A tryptophan on a short helix marks this site, where a nanobody meets a YdaS/YdaT antitoxin from Comamonadaceae. Loops nearby supply a second tryptophan, an arginine and several acidic residues.

Target sequence: MTTATTEDDKASMKDVAIKAIKLLGGPVEAQRKVQAPTYQSVQSWASNGVPPRYCIRVSELTGIRLDELRPNDWDRYWIAPSAAQPKEASNV

Starting nanobody: QVQLVESGGGLVQAGGSLRLSCAASGFTGIIHIMAWYRQAPGKEREWVAAIAMYTGSAKYADSVKGRFTISRDNAKNTVYLQMNSLKPEDTAVYYCYVISARRYWGQGTQVTVSA

The predicted pose of the binder on its target:
């Protein structure tokens, strides 16, 4: 919609990631709690936001909303296009 | 216990309108996103629309843009789908979908659009 809102959302996403790391107890504790590969990868969230694959666990532990963690792309990662999984392709 | 209650489905003539509701109850965590999916007979379930419950920001599948509007009442944990200019192709079971700590599906409500 508007580009000015998008830039505010990016700054908000970084600030939210910093808040999340602090609430988790710092990068080493956060790594352990979410099972990230290294604490350095957690430190990078301050620049890049919390990666989508960690967002639900981070939200559970911190109370921060998914749309706060990822304000621009919350719809890409948690809205499954076809969550109809038991249906085998029976194209006979 | 978590409960999703859909309502508002029915039979309607092409060009008509329906309003679906889904009320969520029993959640102890944040309800982040509510959405509608639909499934026509013999087809895969497809996404229709989604809304971020706190902000009201909404997204739509291309096939329904301009005809359907998703909205919410965050205080009631309820999502609505206003469906206008309905076509026979919109005939499906419509499912409420909730993203919280886990993903939850409603039981569905039938929408049938006759020519």
């Amino acid at each position: 919609m508007t580009t000015a809102t998008t830039e505010d959302d990016k700054a908000s996403m970084k600030d939210v990631a910093i808040k999340a790391i602090k609430l988790l107890g710092g990068p080493v504790e956060a790594q352990r709690k979410v099972q990230a590969p290294t604490y350095q990868s957690v430190q990078s969230w301050a620049s890049n936001g919390v990666p989508p694959r960690y967002c639900i666990r981070v939200s559970e532990l911190t109370g921060i909303r998914l749309d706060e963690l990822r304000p621009n792309d919350w719809d890409r990662y948690w809205i499954a296009p076809s969550a109809a999984q038991p249906k085998e392709a029976s194209n006979v | 216990q978590v409960q999703l209650v859909e309502s508002g489905g029915g039979l309607v003539q092409a060009g008509g309108s329906l309003r679906l509701s889904c009320a969520a109850s029993g959640f102890t965590g944040i309800i982040h996103i509510m959405a509608w999916y639909r499934q026509a007979p013999g087809k895969e379930r497809e996404w229709v629309a989604a809304i971020a419950m706190y902000t009201g920001s909404a997204k739509y599948a291309d096939s329904v843009k301009g005809r359907f509007t998703i909205s919410r009442d965050n205080a009631k944990n309820t999502v609505y789908l206003q469906m206008n200019s309905l076509k026979p192709e919109d005939t499906a079971v419509y499912y409420c979908y909730v993203i919280s700590a886990r993903r939850y599906w409603g039981q569905g409500t039938q929408v049938t659009v006759s020519a």

Every structure and outcome here comes from computation, with no experiment behind it. Numbering runs sequentially along each chain, not by an antibody scheme. Each variant is built on the running best and compared with it, and residues belong to the binder unless assigned to the target.

## Variant 1: A50V

Problem: A50 in CDR2 rests against target W74 and I79. Does A50V compromise predicted binding?

Solution: No, it's a predicted improvement, and becomes the running best. Valine keeps both partners, while K59 leaves target W74 and forms a salt bridge with target D75. The extra methyl groups may fill this hydrophobic spot better.

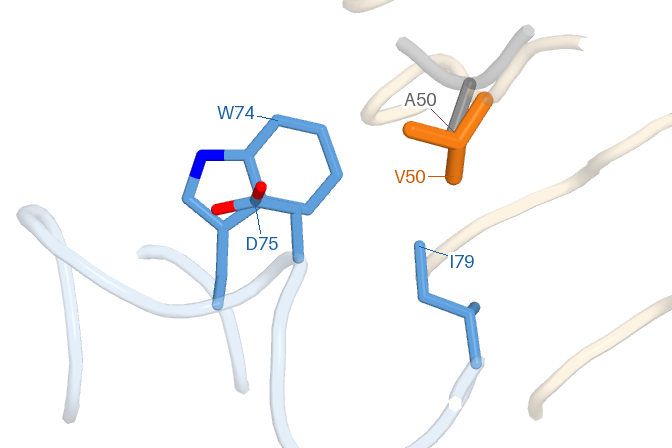
A50V beside target W74, D75 and I79, with the old side chain gray, the new one orange and target residues blue. Throughout, dashed lines are the polar contacts of just the one model drawn; the text follows the consensus of the predictions, so the two can differ.

## Variant 2: I33T and A101S

Problem: I33 in CDR1 contacts target W74, and A101 in CDR3 contacts target E60. Would you expect I33T with A101S to destabilise the complex?

Solution: Yes, it is likely destabilised, and greatly. The model cannot place this binder reliably. A smaller, polar side chain may suit the tryptophan poorly, though either change could be responsible.

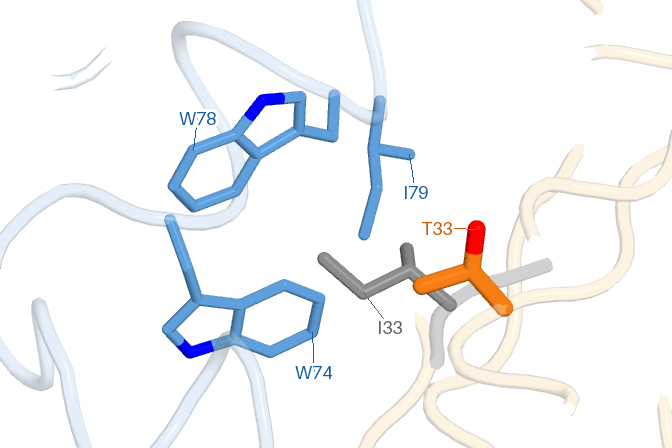
I33T with target W74, W78 and I79.

## Variant 3: H32N and Y54G

Problem: H32 in CDR1 lies against target R65 and L66, hydrogen-bonding to target S59 and the L66 backbone. Y54 in CDR2 also leans on target R65. At a best estimate, do H32N and Y54G strengthen, weaken or preserve binding?

Solution: They weaken it, by this estimate. N32 keeps the hydrogen bonds but loses target R65, which G54 only grazes. New hydrogen bonds, from the I31 backbone to target R65 and from T55 to target D67, apparently fail to make up for the lost packing.

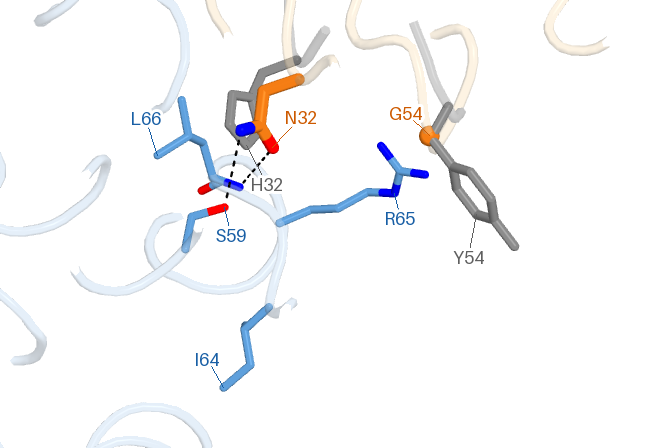
H32N and Y54G with target S59, I64, R65 and L66.

## Variant 4: Y54F and S100I

Problem: Y54 lies along target R65, and S100 in CDR3 just brushes target I56. Do Y54F and S100I help or hurt?

Solution: They hurt badly in the prediction, leaving no dependable binding arrangement. One change removes a hydroxyl and the other adds branched bulk, but the contacts do not reveal which matters.

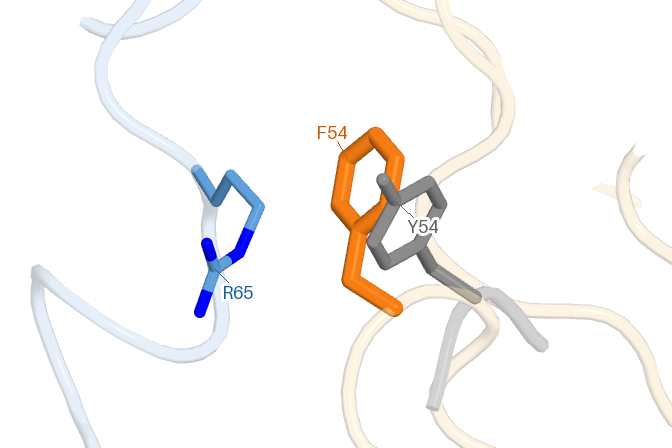
Y54F with target R65.

## Variant 5: H32Q

Problem: H32 touches target R65 and L66 and hydrogen-bonds to target S59 and the L66 backbone. Does H32Q compromise predicted binding?

Solution: Yes, severely, and the binder's placement becomes uncertain. Glutamine can form similar hydrogen bonds, so these surroundings may depend on histidine's flat, rigid ring.

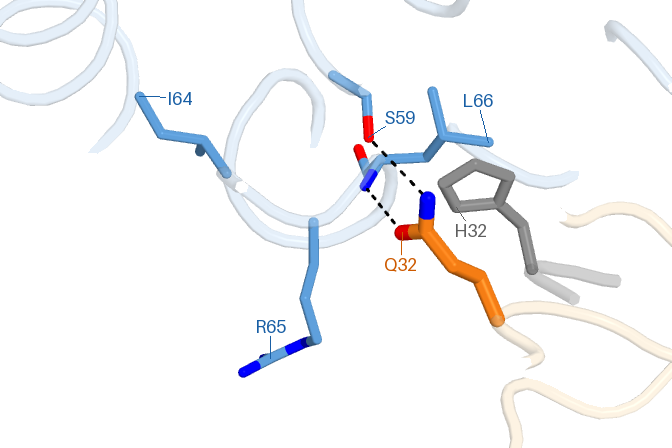
H32Q with target S59, I64, R65 and L66.

## Variant 6: H32V and S57A

Problem: H32 hydrogen-bonds to target S59 and L66, while S57 in CDR2 skims target W74. Would you expect H32V with S57A to destabilise the complex?

Solution: Yes, it is likely much less stable, and no convincing complex emerges. Valine's side chain cannot form hydrogen bonds, a plausible cause, although S57A may contribute.

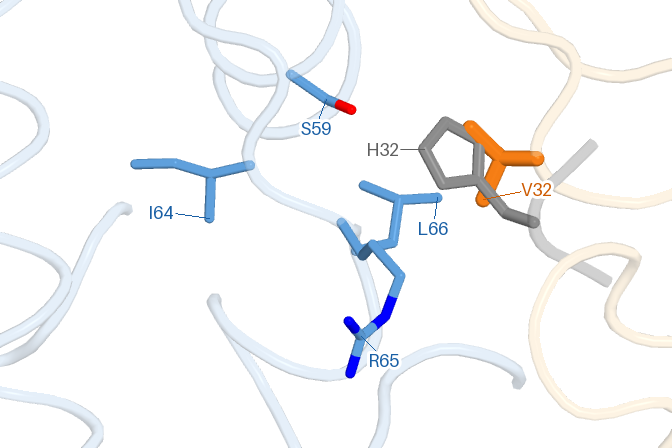
H32V with target S59, I64, R65 and L66.

## Variant 7: V50L and R103L

Problem: V50 sits against target W74 and I79, and R103 in CDR3 lightly meets target Y77 and W78. What is your best estimate of how V50L with R103L affects binding?

Solution: It weakens it greatly, by this estimate. The binder shifts, L50 additionally reaches target D75, and R45 loses target P86. L103 only brushes target I56, A84 and P86. Leucine may be too large at position 50, but its effect is not isolated.

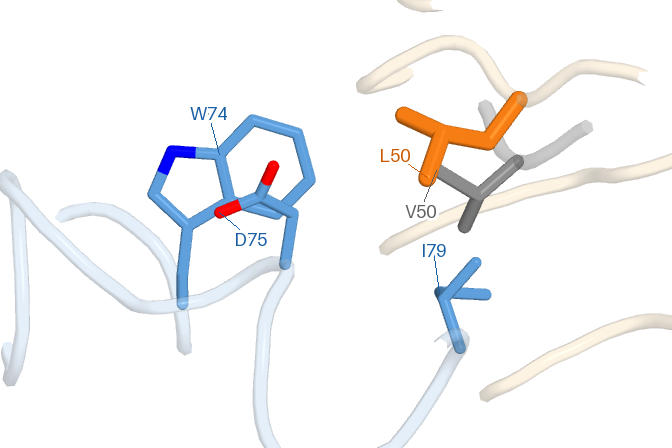
V50L with target W74, D75 and I79.

## Variant 8: A52G

Problem: A52 in CDR2 nestles against target D67 and W74. Does A52G help or hurt?

Solution: It hurts considerably in the model, which finds no trustworthy placement. In this version of the loop, the methyl group may provide needed packing or restrain the backbone.

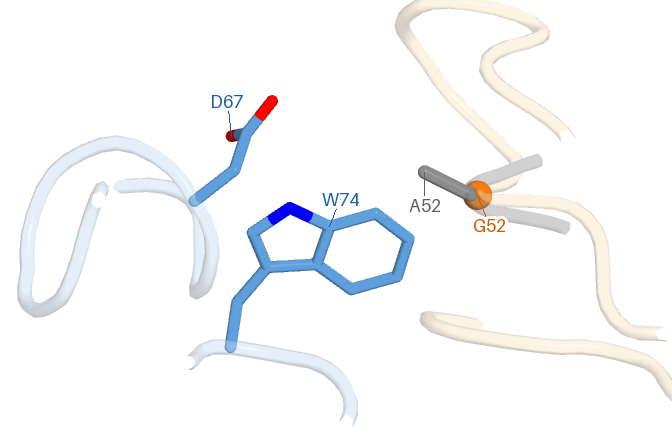
A52G with target D67 and W74.

## Variant 9: I99D and R103K

Problem: I99 in CDR3 presses against target W78 and I79, while R103 skims target Y77 and W78. Do I99D and R103K compromise predicted binding?

Solution: Yes, heavily, and the docking becomes unreliable. Burying a negative charge against hydrophobic side chains is costly, making I99D a likelier cause than the conservative R103K.

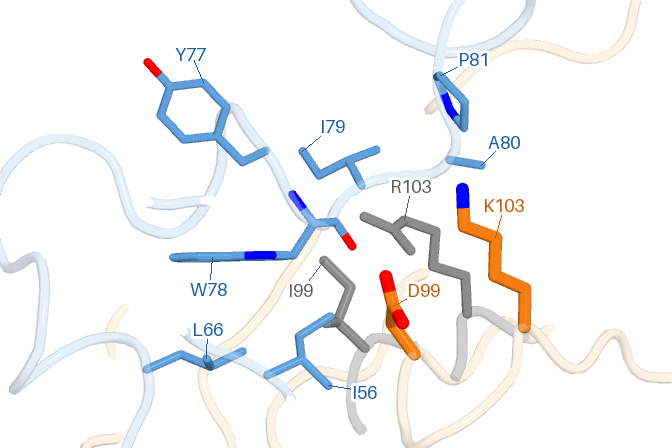
I99D and R103K with target I56, L66 and the stretch from Y77 to P81.

## Variant 10: Y54G and I99F

Problem: Y54 contacts target R65, and I99 contacts target W78 and I79. Would you expect Y54G with I99F to destabilise the complex?

Solution: No, it is likely stabilised, and this becomes the running best. The binder shifts, with F99 sitting against target I56, L66 and W78, and I33 also reaching target W78. The backbones of G54, I31 and W47 hydrogen-bond to target D67, R65 and S82, respectively. W47 and V50 release target I79, and R45 releases target P86.

The ring plausibly fills a hydrophobic hollow while glycine lets CDR2 approach. Y54G also appears in the poorer variant 3, so its value may depend on accompanying changes.

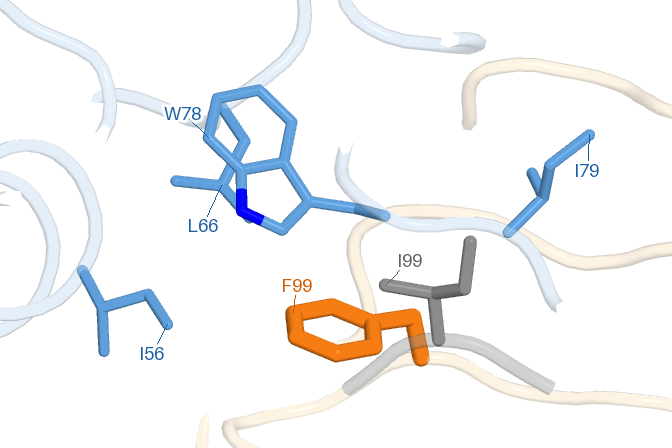
I99F with target I56, L66, W78 and I79.

## Variant 11: H32Q and G54Y

Problem: H32 now touches target R65 and L66 and hydrogen-bonds to the L66 backbone. The G54 backbone bonds to target D67. At a best estimate, do H32Q and G54Y strengthen, weaken or preserve binding?

Solution: They weaken it sharply, by this estimate. Q32 bonds to target S59 and L66, and Y54 returns to target R65. However, the backbone bonds from positions 54 and 55 to target D67 vanish, as do the I31 bond to target R65 and the Y97 contact with target A80. Tyrosine may hold the loop away, though the changes are not separated.

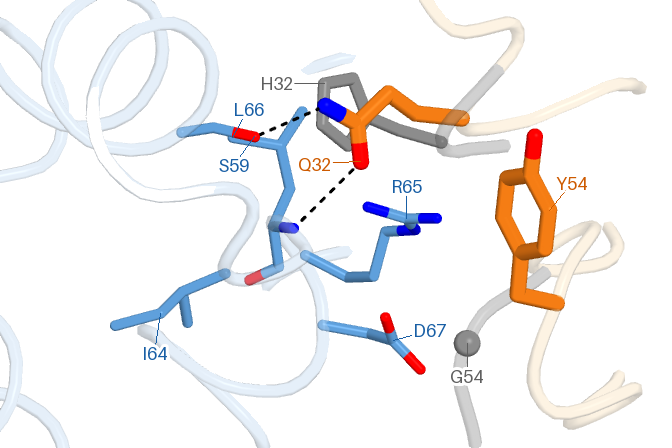
H32Q and G54Y with target S59, I64, R65, L66 and D67.

## Variant 12: I33T and Y97S

Problem: I33 touches target W74 and W78. Y97 in CDR3 covers target I79 and A80 and hydrogen-bonds to the target W78 backbone. Do I33T and Y97S help or hurt?

Solution: They are predicted to hurt a great deal. T33 retains only target W74, and S97 has no lasting partner. The binder moves, separating Y37, W47 and F99 from target A80, S82 and I56, respectively. Shrinking both side chains probably strips away too much hydrophobic surface.

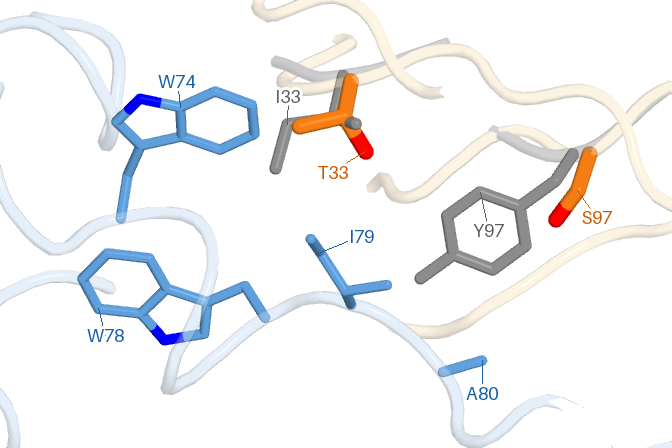
I33T and Y97S with target W74, W78, I79 and A80.

## Variant 13: F99L

Problem: F99 sits among target I56, L66 and W78. Does F99L compromise predicted binding?

Solution: Yes, substantially. Leucine keeps target L66 and W78 but misses I56. Y37 gains target I79, yet the hydrogen bonds from W47, G54 and R103 to target S82, D67 and I79, respectively, disappear. This lone change suggests that hydrophobicity is not enough, and that the ring's reach helps seat the whole binder.

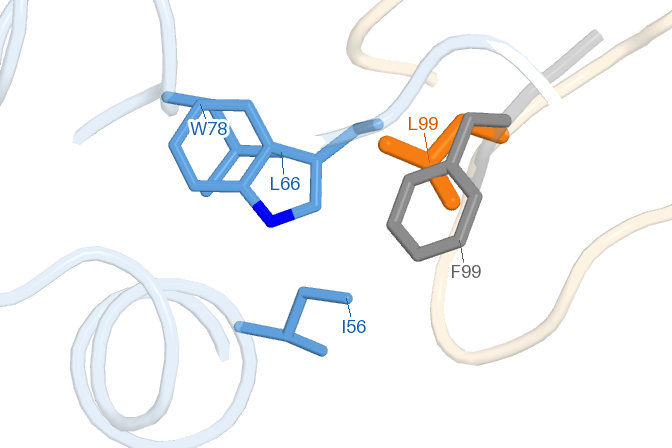
F99L with target I56, L66 and W78.

## Variant 14: A52G

Problem: A52 still contacts target D67 and W74, but the running best now carries G54 and F99. Would you expect A52G to destabilise the complex?

Solution: No, it is likely stabilised, giving a new running best. G52 only grazes those partners, T55 gains contact with target E68, and R103 loses its bond to the target I79 backbone. Unlike in variant 8, CDR2 already bonds to target D67 through its backbone, and removing the methyl may let it settle further.

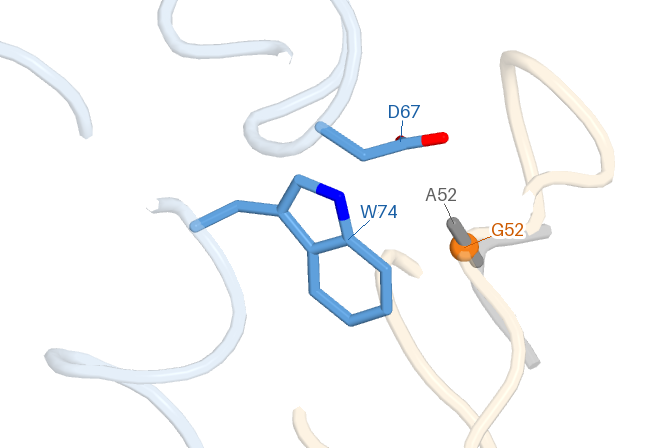
A52G with target D67 and W74.

## Variant 15: H32Q and V50A

Problem: H32 meets target R65 and L66, bonding to the L66 backbone, and V50 touches target W74. What is your best estimate of how H32Q with V50A affects binding?

Solution: It strengthens it, by this estimate, and both changes enter the running best. Q32 gives up target R65, keeps L66 and adds a hydrogen bond to target S59. A50 keeps target W74, which K59 now touches too, and W47 regains target I79.

Valine's bulk may be unnecessary since the binder shifted. Glutamine fares poorly in variants 5 and 11, both with Y54, A52 and V50, so its surroundings probably matter. Neither change earns the credit alone.

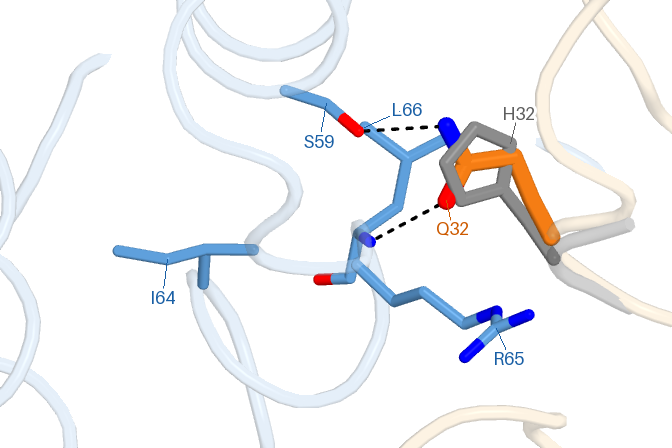
H32Q with target S59, I64, R65 and L66.

## Variant 16: Y97M and R103Y

Problem: Y97 lies against target I79 and bonds to the target W78 backbone, while R103 touches target A80. Do Y97M and R103Y help or hurt?

Solution: Neither, in the prediction, so the running best stays. M97 merely brushes target I79 and A80, but Y103 spreads over target W78, I79 and A80. A50 gains target I79, and K59 loses its bond to the target N72 backbone. One aromatic ring may be compensating for the loss of another.

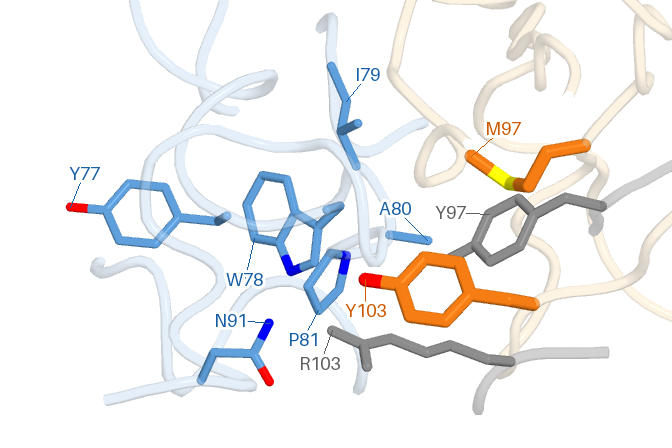
Y97M and R103Y with target Y77, W78, I79, A80 and P81.

## Variant 17: M53Q

Problem: M53 in CDR2 lies against target R65. Does M53Q compromise predicted binding?

Solution: Yes, markedly. Glutamine makes only glancing contact with target R65 and D67. Although similar in length, it is polar and probably matches the arginine's hydrocarbon stem less well.

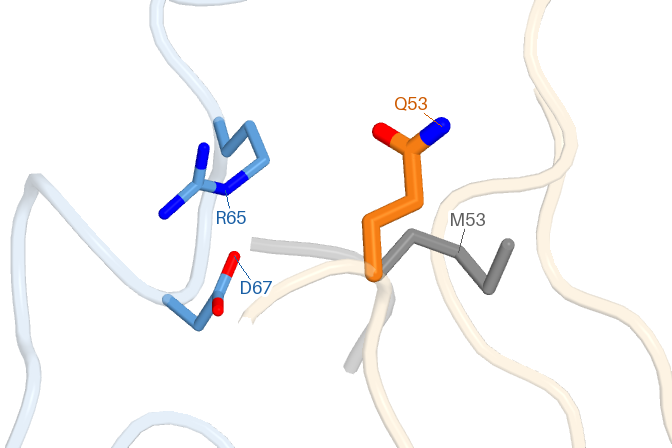
M53Q with target R65 and D67.

## Variant 18: M53R

Problem: M53 has target R65 as its packing partner. Would you expect M53R to destabilise the complex?

Solution: Yes, it is likely destabilised by a wide margin. R53 still touches target R65, but I30 and I31 lose their contacts with that residue, and the T55 backbone loses its bond to target D67. Neighbouring positive charges may unsettle both loops.

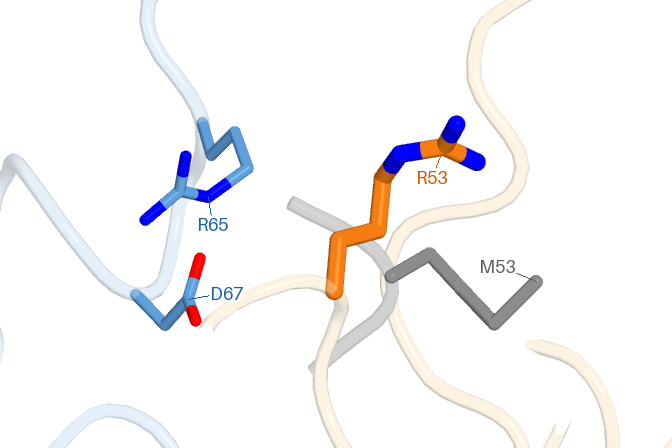
M53R with target R65 and D67.

## What the target wants

The overall best is variant 15, carrying H32Q, A52G, Y54G and I99F, with position 50 back at alanine. Its interface is modelled with confidence, and its predicted binding is far better than that of the starting design.

Final nanobody: QVQLVESGGGLVQAGGSLRLSCAASGFTGIIQIMAWYRQAPGKEREWVAAIGMGTGSAKYADSVKGRFTISRDNAKNTVYLQMNSLKPEDTAVYYCYVFSARRYWGQGTQVTVSA

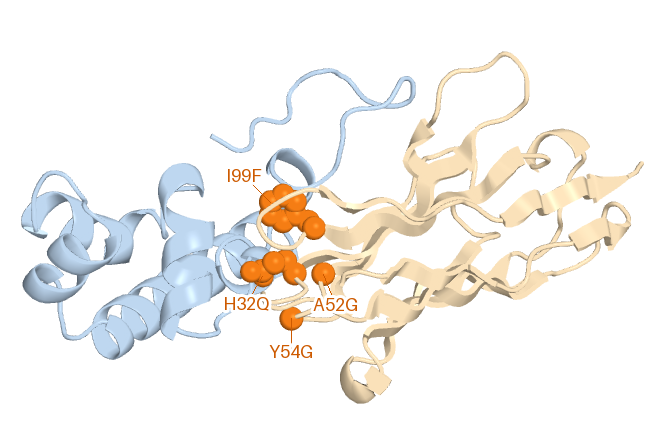
The whole final complex, with the target pale blue, the binder pale orange and side chains that differ from the start as orange spheres.

The predictions favor a hydrophobic centre, with F99 against target I56, L66 and W78, and I33 against target W74 and W78. Position 50 suits a small nonpolar residue. An aromatic ring at 97, or perhaps 103, covers target I79, while framework Y37, W47 and W105 meet the stretch from target I79 to S82.

Around that centre, they favor a hydrogen-bonding side chain at 32 for target S59 and L66, and nonpolar M53 beside target R65. With F99 present, glycines at 52 and 54 suit a CDR2 that hydrogen-bonds to target D67, while K59 pairs with target D75.

They disfavor leucine at 99 and polar or charged replacements at 53. Paired changes also caution against aspartate at 99, threonine at 33, serine at 97, valine at 32 and leucine at 50. Finally, A52G, Y54G and H32Q each appear in both better and worse variants, so a change is best judged together with its surroundings.